The target was a DUF2835 domain-containing protein from Gammaproteobacteria.

Target sequence, possibly one domain of the protein: MNEYILPIHLTALETEQLFYGSGLHHIVVTAENGLRVQLALRHLVPFITRDGISGRFRLRTNAQHAFISLEKL

Starting nanobody, numbered sequentially rather than by an antibody scheme: QVQLQESGGGLVQAGGSLRLSCAASRSPDRLIMMNWYRQPPGMQRELVATIIGNGGTEYADSVKGRFTISRDRARNTVYLQMNSLKPEDTGVYYCNAYYLSSEETGVLEYWGQGTQVTVSS

Backbone model:
């Protein structure tokens, strides 16, 4: 099991454009350890608010780098 | 409060097709994402297909090229077109939706009741 800490800060406008305008399926986030991590947009949906998405998130993946969980810290 | 109702399940021979529907009640809240999950007999529920508000779609590898998720905004309905069905596609299919609440700061999650799909060999 792999673990990454992802700082994510999207404004309300950026979030609107991403989820309602862009056509993208994923984003790339730089983890706190410097690694660039691809995250499917569907995993961020539970954390959307009227103010966007903001926080530090713990991502867990299996040994093949498949998604297990995303938790807001 | 949103209610989701699946329909379109049934018994079909291998190689056949079915179209599942997930009808949502009207809501002032805004749909962010709709998922189709399935639960094969004796197994855990697994994600099959996703559609996001921007129109983006994703599919489980096991169904790519055979299943298509689509949305009819006018009817508040999301479809799953299932072609070239195999016995391993058998299970209860659930729709799952996330809405951005007009009244609260977060999202609201809803599940349908499920519809049985049985693919005979």
């Amino acid at each position: 099991m792999n673990e990454y800490i992802l700082p994510i800060h999207l404004t309300a406008l950026e979030t609107e454009q991403l989820f309602y305008g862009s056509g993208l399926h994923h984003i790339v986030v730089t983890a706190e350890n410097g690694l660039r991590v691809q995250l499917a947009l569907r995993h961020l949906v539970p954390f959307i608010t009227r103010d966007g998405i903001s926080g530090r998130f713990r991502l867990r993946t299996n040994a093949q780098h498949a998604f297990i969980s995303l938790e807001k810290l | 409060q949103v209610q989701l109702q699946e329909s379109g399940g049934g018994l079909v021979q291998a190689g056949g097709s079915l179209r599942l529907s997930c009808a949502a009640s009207r809501s002032p809240d805004r749909l962010i994402m709709m998922n189709w999950y399935r639960q094969p007999p004796g197994m855990q529920r697994e994600l099959v297909a996703t559609i996001i508000g921007n129109g983006g779609t994703e599919y489980a590898d096991s169904v790519k090229g055979r299943f298509t998720i689509s949305r009819d905004r006018a009817r508040n309905t999301v479809y799953l077109q299932m072609n070239s069905l195999k016995p391993e596609d058998t299970g209860v299919y659930y729709c799952n939706a996330y809405y951005l609440s007009s009244e609260e700061t977060g999202v609201l999650e809803y599940w349908g009741q499920g519809t049985q799909v049985t693919v005979s060999s």

All structures and changes in binding described here were computed predictions, not laboratory measurements.

## Step 1: Ile52Lys

The Ile52Lys mutation in CDR2 lowered predicted affinity, so the starting sequence remained the working design. Ile52 had rested against the target's Leu41, whereas the lysine variant could not be placed reliably. A charged side chain probably suited this hydrophobic spot poorly, since burying a charge costs it favorable contact with water.

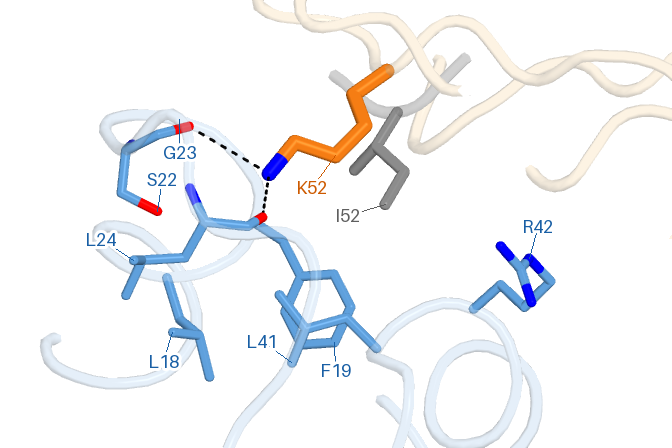
Binder mutation Ile52Lys, with the old side chain in gray, the new one in orange, and target residues including Phe19, Leu41 and Arg42 in blue. Dashes in these pictures mark polar contacts in a single prediction; the text counts only contacts that most of the models share.

## Step 2: Arg30Tyr

With Arg30Tyr in CDR1, the modelled interface deteriorated sharply, and the mutation was dropped. Arg30 had formed a salt bridge with target Glu16 while lying against target Tyr20. The variant had no dependable binding pose, but the lost charge was a likely cause: tyrosine can pack against another ring, yet cannot form that ion pair.

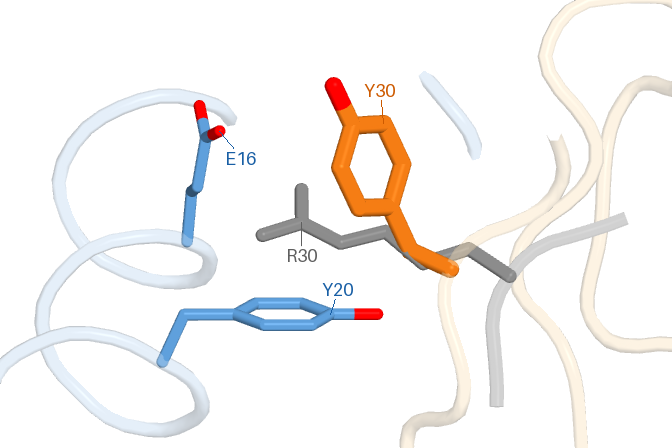
Binder mutation Arg30Tyr beside target Glu16 and Tyr20.

## Step 3: Met33Arg

Computed binding went far down with Met33Arg in CDR1, which was rejected. Met33 had packed against target Arg42 and Val45, and no convincing complex emerged with arginine. Methionine's flexible, nonpolar chain can fit against both a valine and the hydrocarbon stem of an arginine, so this site probably favored an uncharged residue.

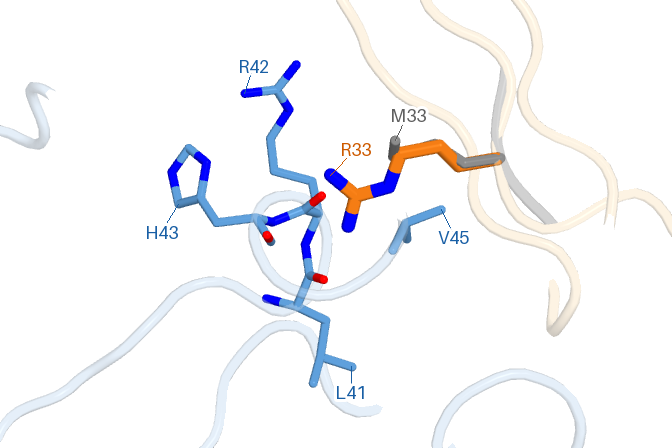
The Met33Arg variant laid onto the earlier design's pose, near target Leu41, Arg42, His43 and Val45.

## Step 4: Arg30His

Arg30His gave lower predicted affinity and was not kept. Its position on the target was uncertain, leaving no new contacts to inspect. Histidine is shorter than arginine and mostly neutral at physiological pH, so it presumably could not maintain the salt bridge to target Glu16 either.

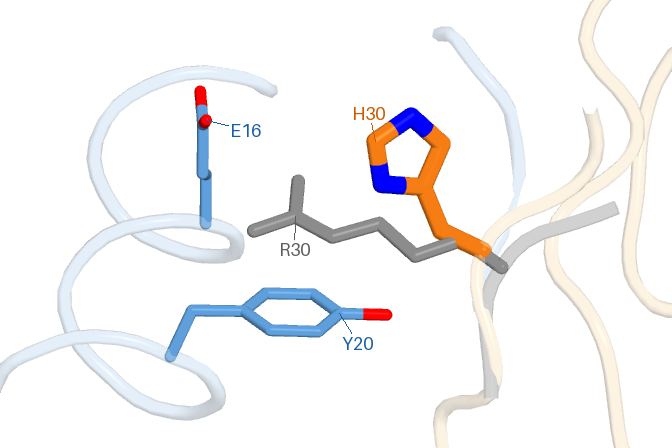
Binder mutation Arg30His with target Glu16 and Tyr20.

## Step 5: Asn54Asp

Asn54Asp in CDR2 left computed binding about the same, and the working design kept asparagine. Asn54 had hydrogen-bonded to the backbone of target Leu18, Phe19 and Leu24, and packed against Phe19, Tyr20 and Gly23. Aspartate, whose charged side chain cannot donate hydrogen bonds, retained only the Tyr20 contact, while binder Ile52 gained one with target Phe19. The contacts did not explain why so much could be lost at so little cost.

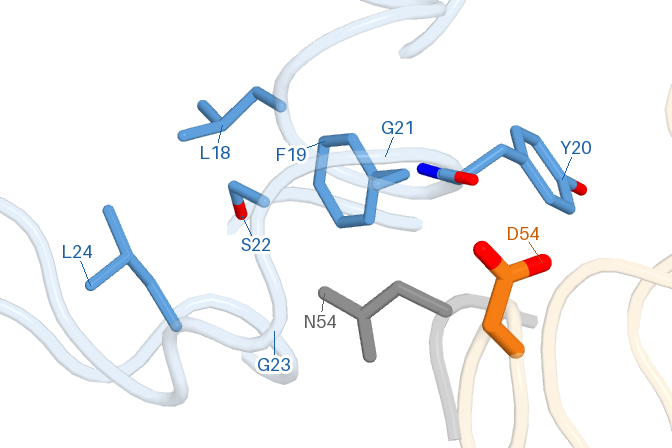
Binder mutation Asn54Asp against the target stretch from Leu18 to Leu24.

## Step 6: Arg30Phe and Tyr98Val

Pairing Arg30Phe with Tyr98Val in CDR3 made predicted affinity much lower, and both were discarded. Phenylalanine removed the charge that had paired with target Glu16, and valine shortened a side chain that had reached target Val45 and Pro46. No reliable pose was found. The earlier Arg30 mutations made that position a suspect, but the share due to Tyr98Val was unknown.

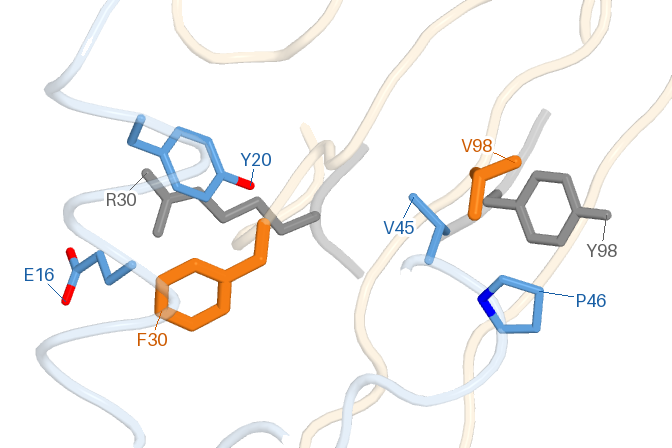
Binder mutations Arg30Phe and Tyr98Val with target Glu16, Tyr20, Val45 and Pro46.

## Step 7: Ile52Phe and Leu100Ala

When Ile52Phe was combined with Leu100Ala in CDR3, the modelled interface deteriorated badly, and neither was kept. Ile52 had contacted target Leu41, while Leu100 had only grazed target Tyr20 and Ile48. The ring may have been too bulky, or alanine may have removed support for CDR3. With two mutations and no trustworthy pose, the cause remained open.

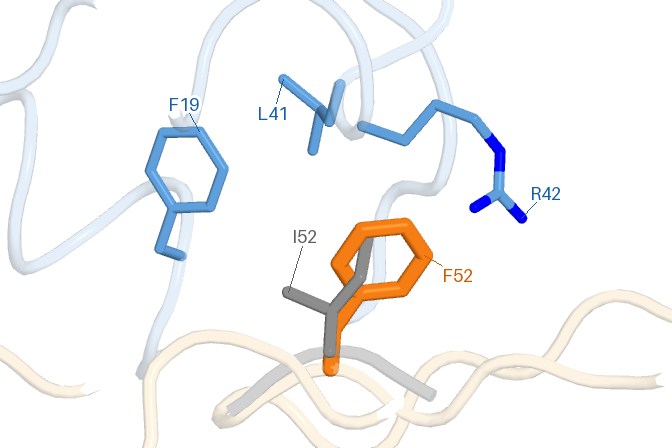
Binder mutation Ile52Phe among target Phe19, Leu41 and Arg42.

## Step 8: Gly56Ser

Gly56Ser in CDR2 made predicted affinity much higher, and this variant became the working design. Glycine had scarcely reached target His25, whereas serine packed against it, and binder Ile52 gained a contact with target Arg42. A small side chain plausibly filled a gap here. Serine also allows fewer backbone conformations than glycine, which may have steadied the loop.

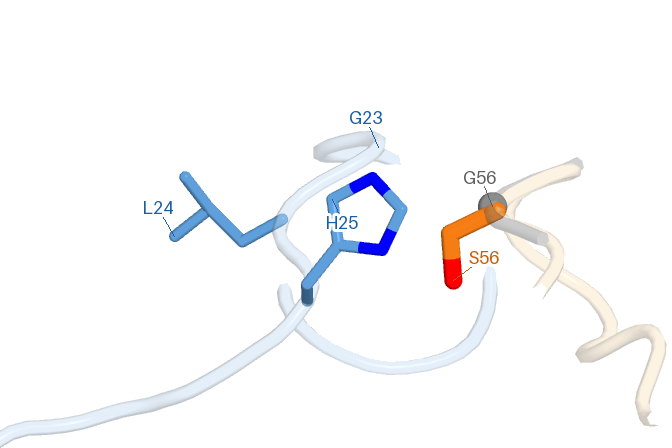
Binder mutation Gly56Ser beside target Gly23, Leu24 and His25.

## Step 9: Ile32Val and Ile52Leu

With Ile32Val in CDR1 and Ile52Leu in CDR2, computed binding went up, and both were carried forward. Val32 kept the contact with target Val45 and exchanged target Ile48 for Phe19. Leu52 touched target Leu41 and Arg42, as isoleucine had.

Nearby, binder Asn54 gained packing and a hydrogen bond to the backbone at target Ser22, and binder Ser56 bonded to the backbone of target Leu24. These modest changes in hydrophobic shape may have let CDR2 settle closer, though neither mutation was tested alone.

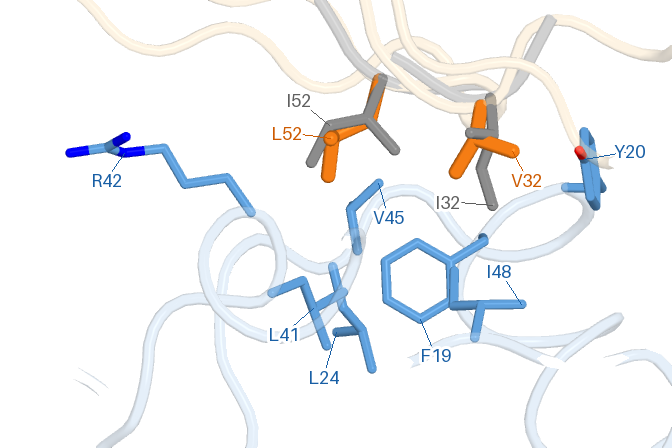
Binder mutations Ile32Val and Ile52Leu with target Phe19, Leu41, Arg42, Val45 and Ile48.

## Step 10: Gly53Ile and Tyr98Phe

Predicted affinity was essentially unchanged by Gly53Ile plus Tyr98Phe, so neither was adopted. Ile53 packed against target Tyr20, which glycine had only brushed, and Phe98 touched target Pro46 as well as Val45. Binder Ser56 gained a hydrogen bond to target His25, but binder Asn54 lost its backbone bond with target Phe19 and its packing against Phe19 and Tyr20. Gains and losses may have cancelled.

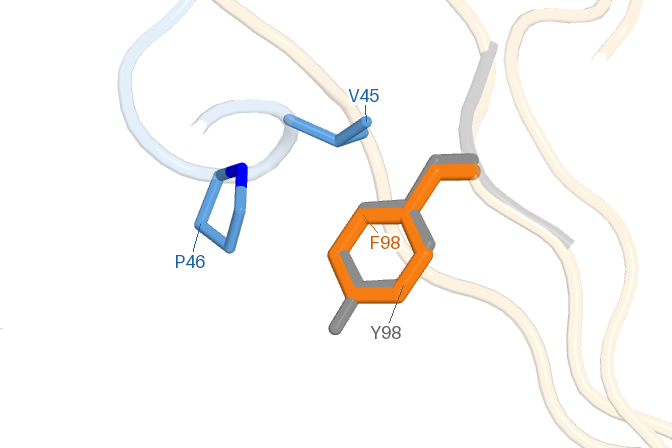
Binder mutation Tyr98Phe next to target Val45 and Pro46.

## Step 11: Met33Glu and Ser56Gly

Met33Glu together with Ser56Gly sent computed binding steeply down, and the pair was rejected. No credible pose was obtained. Returning to glycine removed the serine that had engaged target Leu24 and His25, reversing the mutation from step 8. Glutamate could in principle pair with target Arg42, but it also put a charge where methionine had packed against target Val45. Either mutation could have contributed.

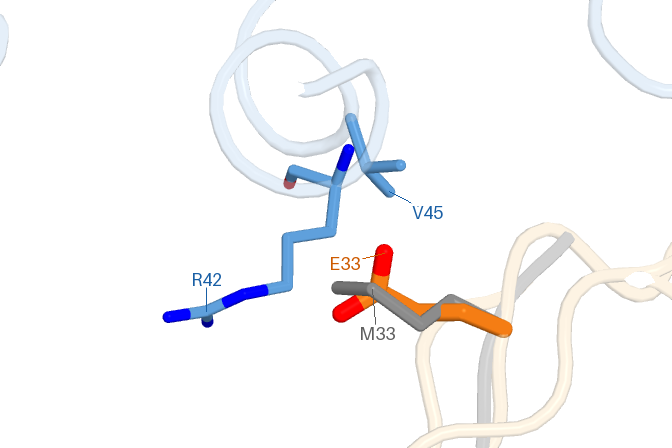
Binder mutation Met33Glu, with the variant laid onto the earlier design's pose, near target Arg42 and Val45.

## Step 12: Leu31Val and Thr105Pro

The modelled interface deteriorated with Leu31Val in CDR1 and Thr105Pro in CDR3, so the working design stayed as it was. Val31 made a backbone hydrogen bond to target Tyr20, which leucine had hardly touched. Position 105 traded packing against target Thr49 for a bond between its backbone and that of target Arg50.

Elsewhere, target Arg42 gained a hydrogen bond with binder Thr50 and lost a salt bridge with binder Glu58. These mixed changes offered no clear explanation.

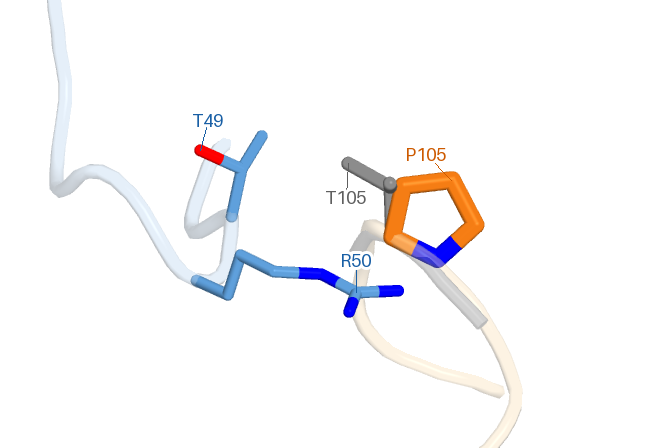
Binder mutation Thr105Pro beside target Thr49 and Arg50.

## Step 13: Thr105Asn and Val107Pro

The modelled interface improved with Thr105Asn and Val107Pro in CDR3, and both entered the working design. Asn105 hydrogen-bonded to the backbone of target Arg50, replacing threonine's contact with target Thr49. Pro107 kept valine's contact with target Pro46 but not with Ile48.

Binder Leu100 now packed against target Tyr20 and Ile48, and binder Val32 also reached Tyr20, although binder Glu104 lost its backbone bond to target Arg50. Proline restricts the backbone, so the pair may have held CDR3 in a shape that seated Leu100 better.

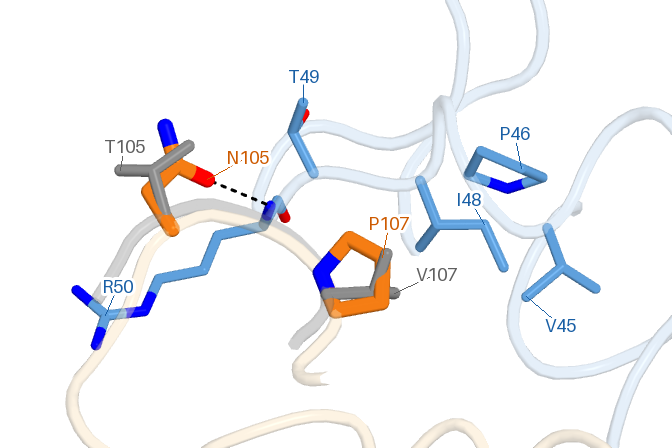
Binder mutations Val107Pro and Thr105Asn with target Pro46, Ile48, Thr49 and Arg50.

## Step 14: Glu58Ala and Pro107Arg

Glu58Ala in CDR2, combined with Pro107Arg, gave far lower predicted affinity and was set aside. Glu58 had lain against target His25 and formed a salt bridge with target Arg42, while Pro107 had met target Pro46. The variant could not be positioned with confidence. Alanine could not form that bridge, and a long, charged arginine probably suited the compact proline contact poorly, but the effects were not separated.

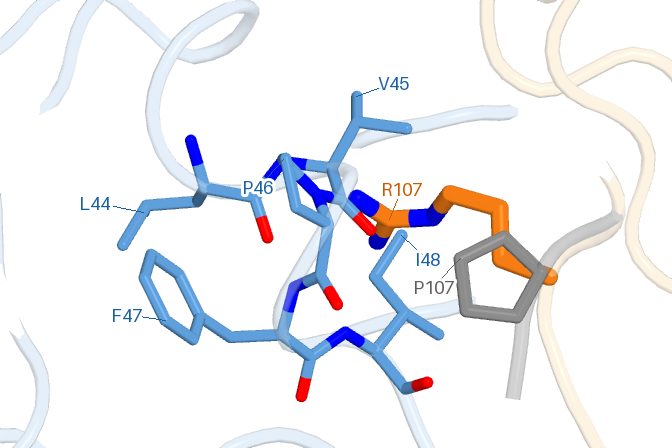
Binder mutation Pro107Arg, with the variant laid onto the earlier design's pose, along target Leu44 to Ile48.

## Step 15: Arg30Asn and Glu103Arg

Computed binding went down with Arg30Asn and Glu103Arg, and neither was retained. Asn30 kept the backbone hydrogen bond to target Tyr20 but lost arginine's packing there and its salt bridge with target Glu16. Binder Leu31 also lost its backbone bond to Tyr20.

In CDR3, Glu103 had bonded through its backbone to target Arg50, which Arg103 only skimmed, perhaps because like charges repel. The outcome fitted the other Arg30 mutations, although Glu103Arg may have shared the blame.

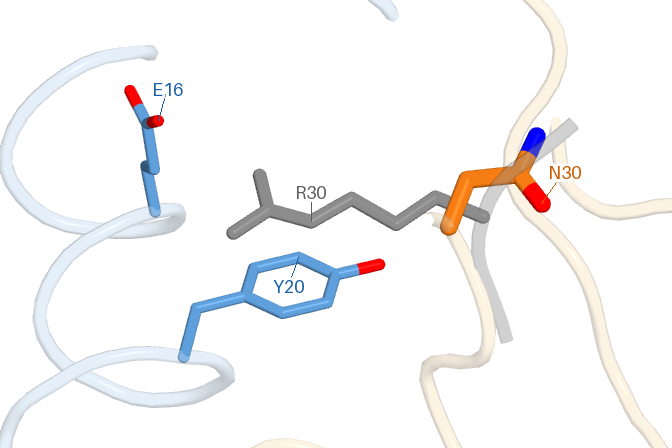
Binder mutation Arg30Asn near target Glu16 and Tyr20.

## Step 16: Ser102Pro

After Ser102Pro in CDR3, predicted affinity held about level, and serine stayed. Ser102 had made a backbone hydrogen bond to target Arg50, whereas proline had no consistent contact. Binder Asn54 also lost its interactions with target Ser22. These contacts seemed dispensable, unless a stiffer loop compensated for them.

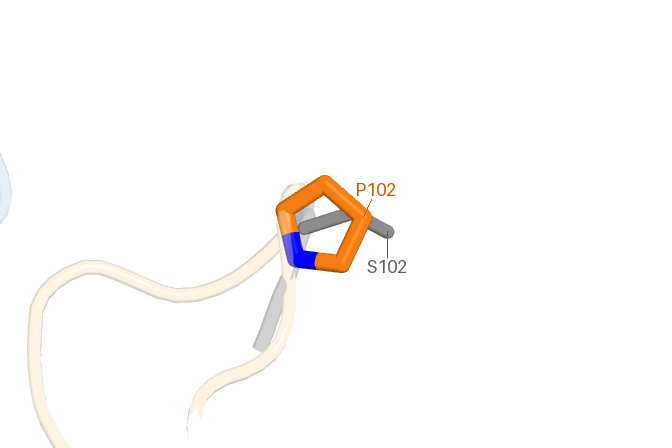
Binder mutation Ser102Pro, with no target residue close enough to be drawn.

## Step 17: Val32Tyr and Ser56Phe

Introducing Val32Tyr and Ser56Phe drove computed binding far down, and both were dropped. Tyr32 still touched target Phe19 and Tyr20 but exchanged Val45 for Ile48. Phe56 stayed against target His25 without serine's hydrogen bond to the target Leu24 backbone.

Binder Arg30 and Tyr98 gained packing, but CDR2 lost contacts from Thr50 to target Arg42, from Leu52 to target Leu41, and from Asn54 to the target Leu18 backbone. One or both rings may have wedged that loop away from the surface.

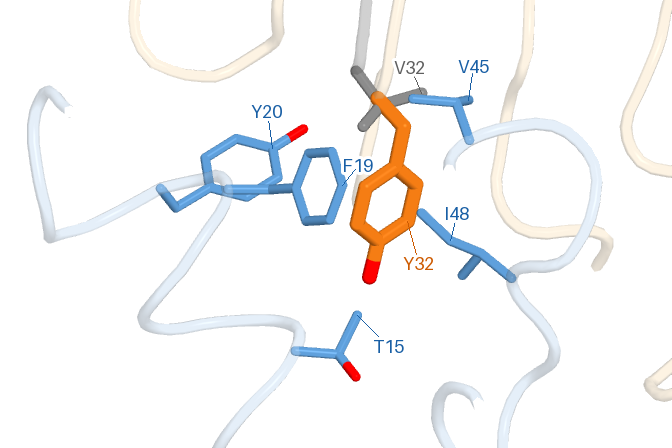
Binder mutation Val32Tyr among target Phe19, Tyr20, Val45 and Ile48.

## Step 18: Glu58Asp

Glu58Asp made no real difference to computed binding, so glutamate remained. Aspartate, shorter by one methylene, kept neither the packing against target His25 nor the salt bridge with target Arg42. That bridge therefore seemed to contribute little. This shifted suspicion in step 14 toward Pro107Arg, without proving it, since alanine and aspartate are not equivalent.

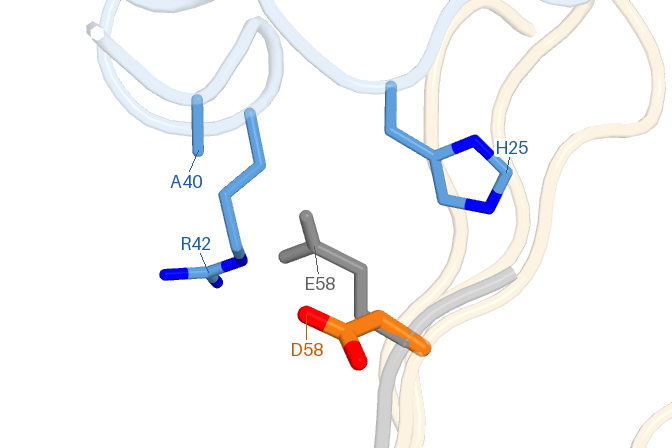
Binder mutation Glu58Asp with target His25, Ala40 and Arg42.

## Step 19: Asn105Thr and Pro107Thr

Predicted affinity was lower with Asn105Thr and Pro107Thr, which were not kept. Thr105 still bonded to the backbone of target Arg50, now through its own backbone, and Thr107 touched target Val45 instead of Pro46. Binder Leu100 lost its packing against target Tyr20 and Ile48, supporting the idea that Asn105 and Pro107 had helped by shaping CDR3.

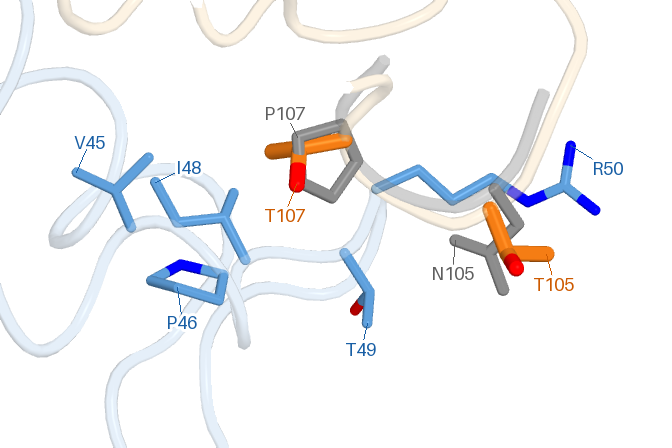
Binder mutations Pro107Thr and Asn105Thr with target Val45, Pro46, Ile48 and Arg50.

## What the predictions favored

The best design carried Ile32Val, Ile52Leu, Gly56Ser, Thr105Asn and Val107Pro. Its predicted affinity was much higher than that of the start, and its interface was modelled with confidence.

Final sequence: QVQLQESGGGLVQAGGSLRLSCAASRSPDRLVMMNWYRQPPGMQRELVATILGNGSTEYADSVKGRFTISRDRARNTVYLQMNSLKPEDTGVYYCNAYYLSSEENGPLEYWGQGTQVTVSS

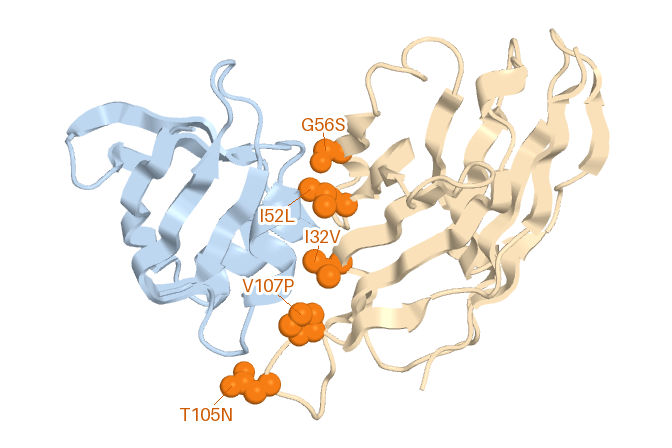
The whole final complex, with the target in pale blue, the binder in pale orange, and side chains that differ from the start as orange spheres.

The predictions favored moderately sized, nonpolar side chains at the center of the interface: binder Val32 against target Phe19, Tyr20 and Val45, Met33 against target Arg42 and Val45, and Leu52 against target Leu41 and Arg42. They also favored arginine at binder position 30, paired with target Glu16 and lying against Tyr20. Every variant that replaced it had lower predicted affinity.

At binder position 56, a small polar serine beside target Leu24 and His25 gave the only gain traceable to a single mutation. In CDR3, the preferred combination was Asn105 at the target Arg50 backbone and Pro107 against target Pro46, with Leu100 seated on target Tyr20 and Ile48. Some plausible-looking contacts mattered less, since Asn54Asp, Glu58Asp and Ser102Pro each left computed binding about level.

On the binder, the predictions argued against removing Arg30 or placing a charge at position 33 or 52. With less certainty, because those mutations came in pairs, they also argued against replacing Pro107 or putting aromatic rings at positions 32, 52 and 56.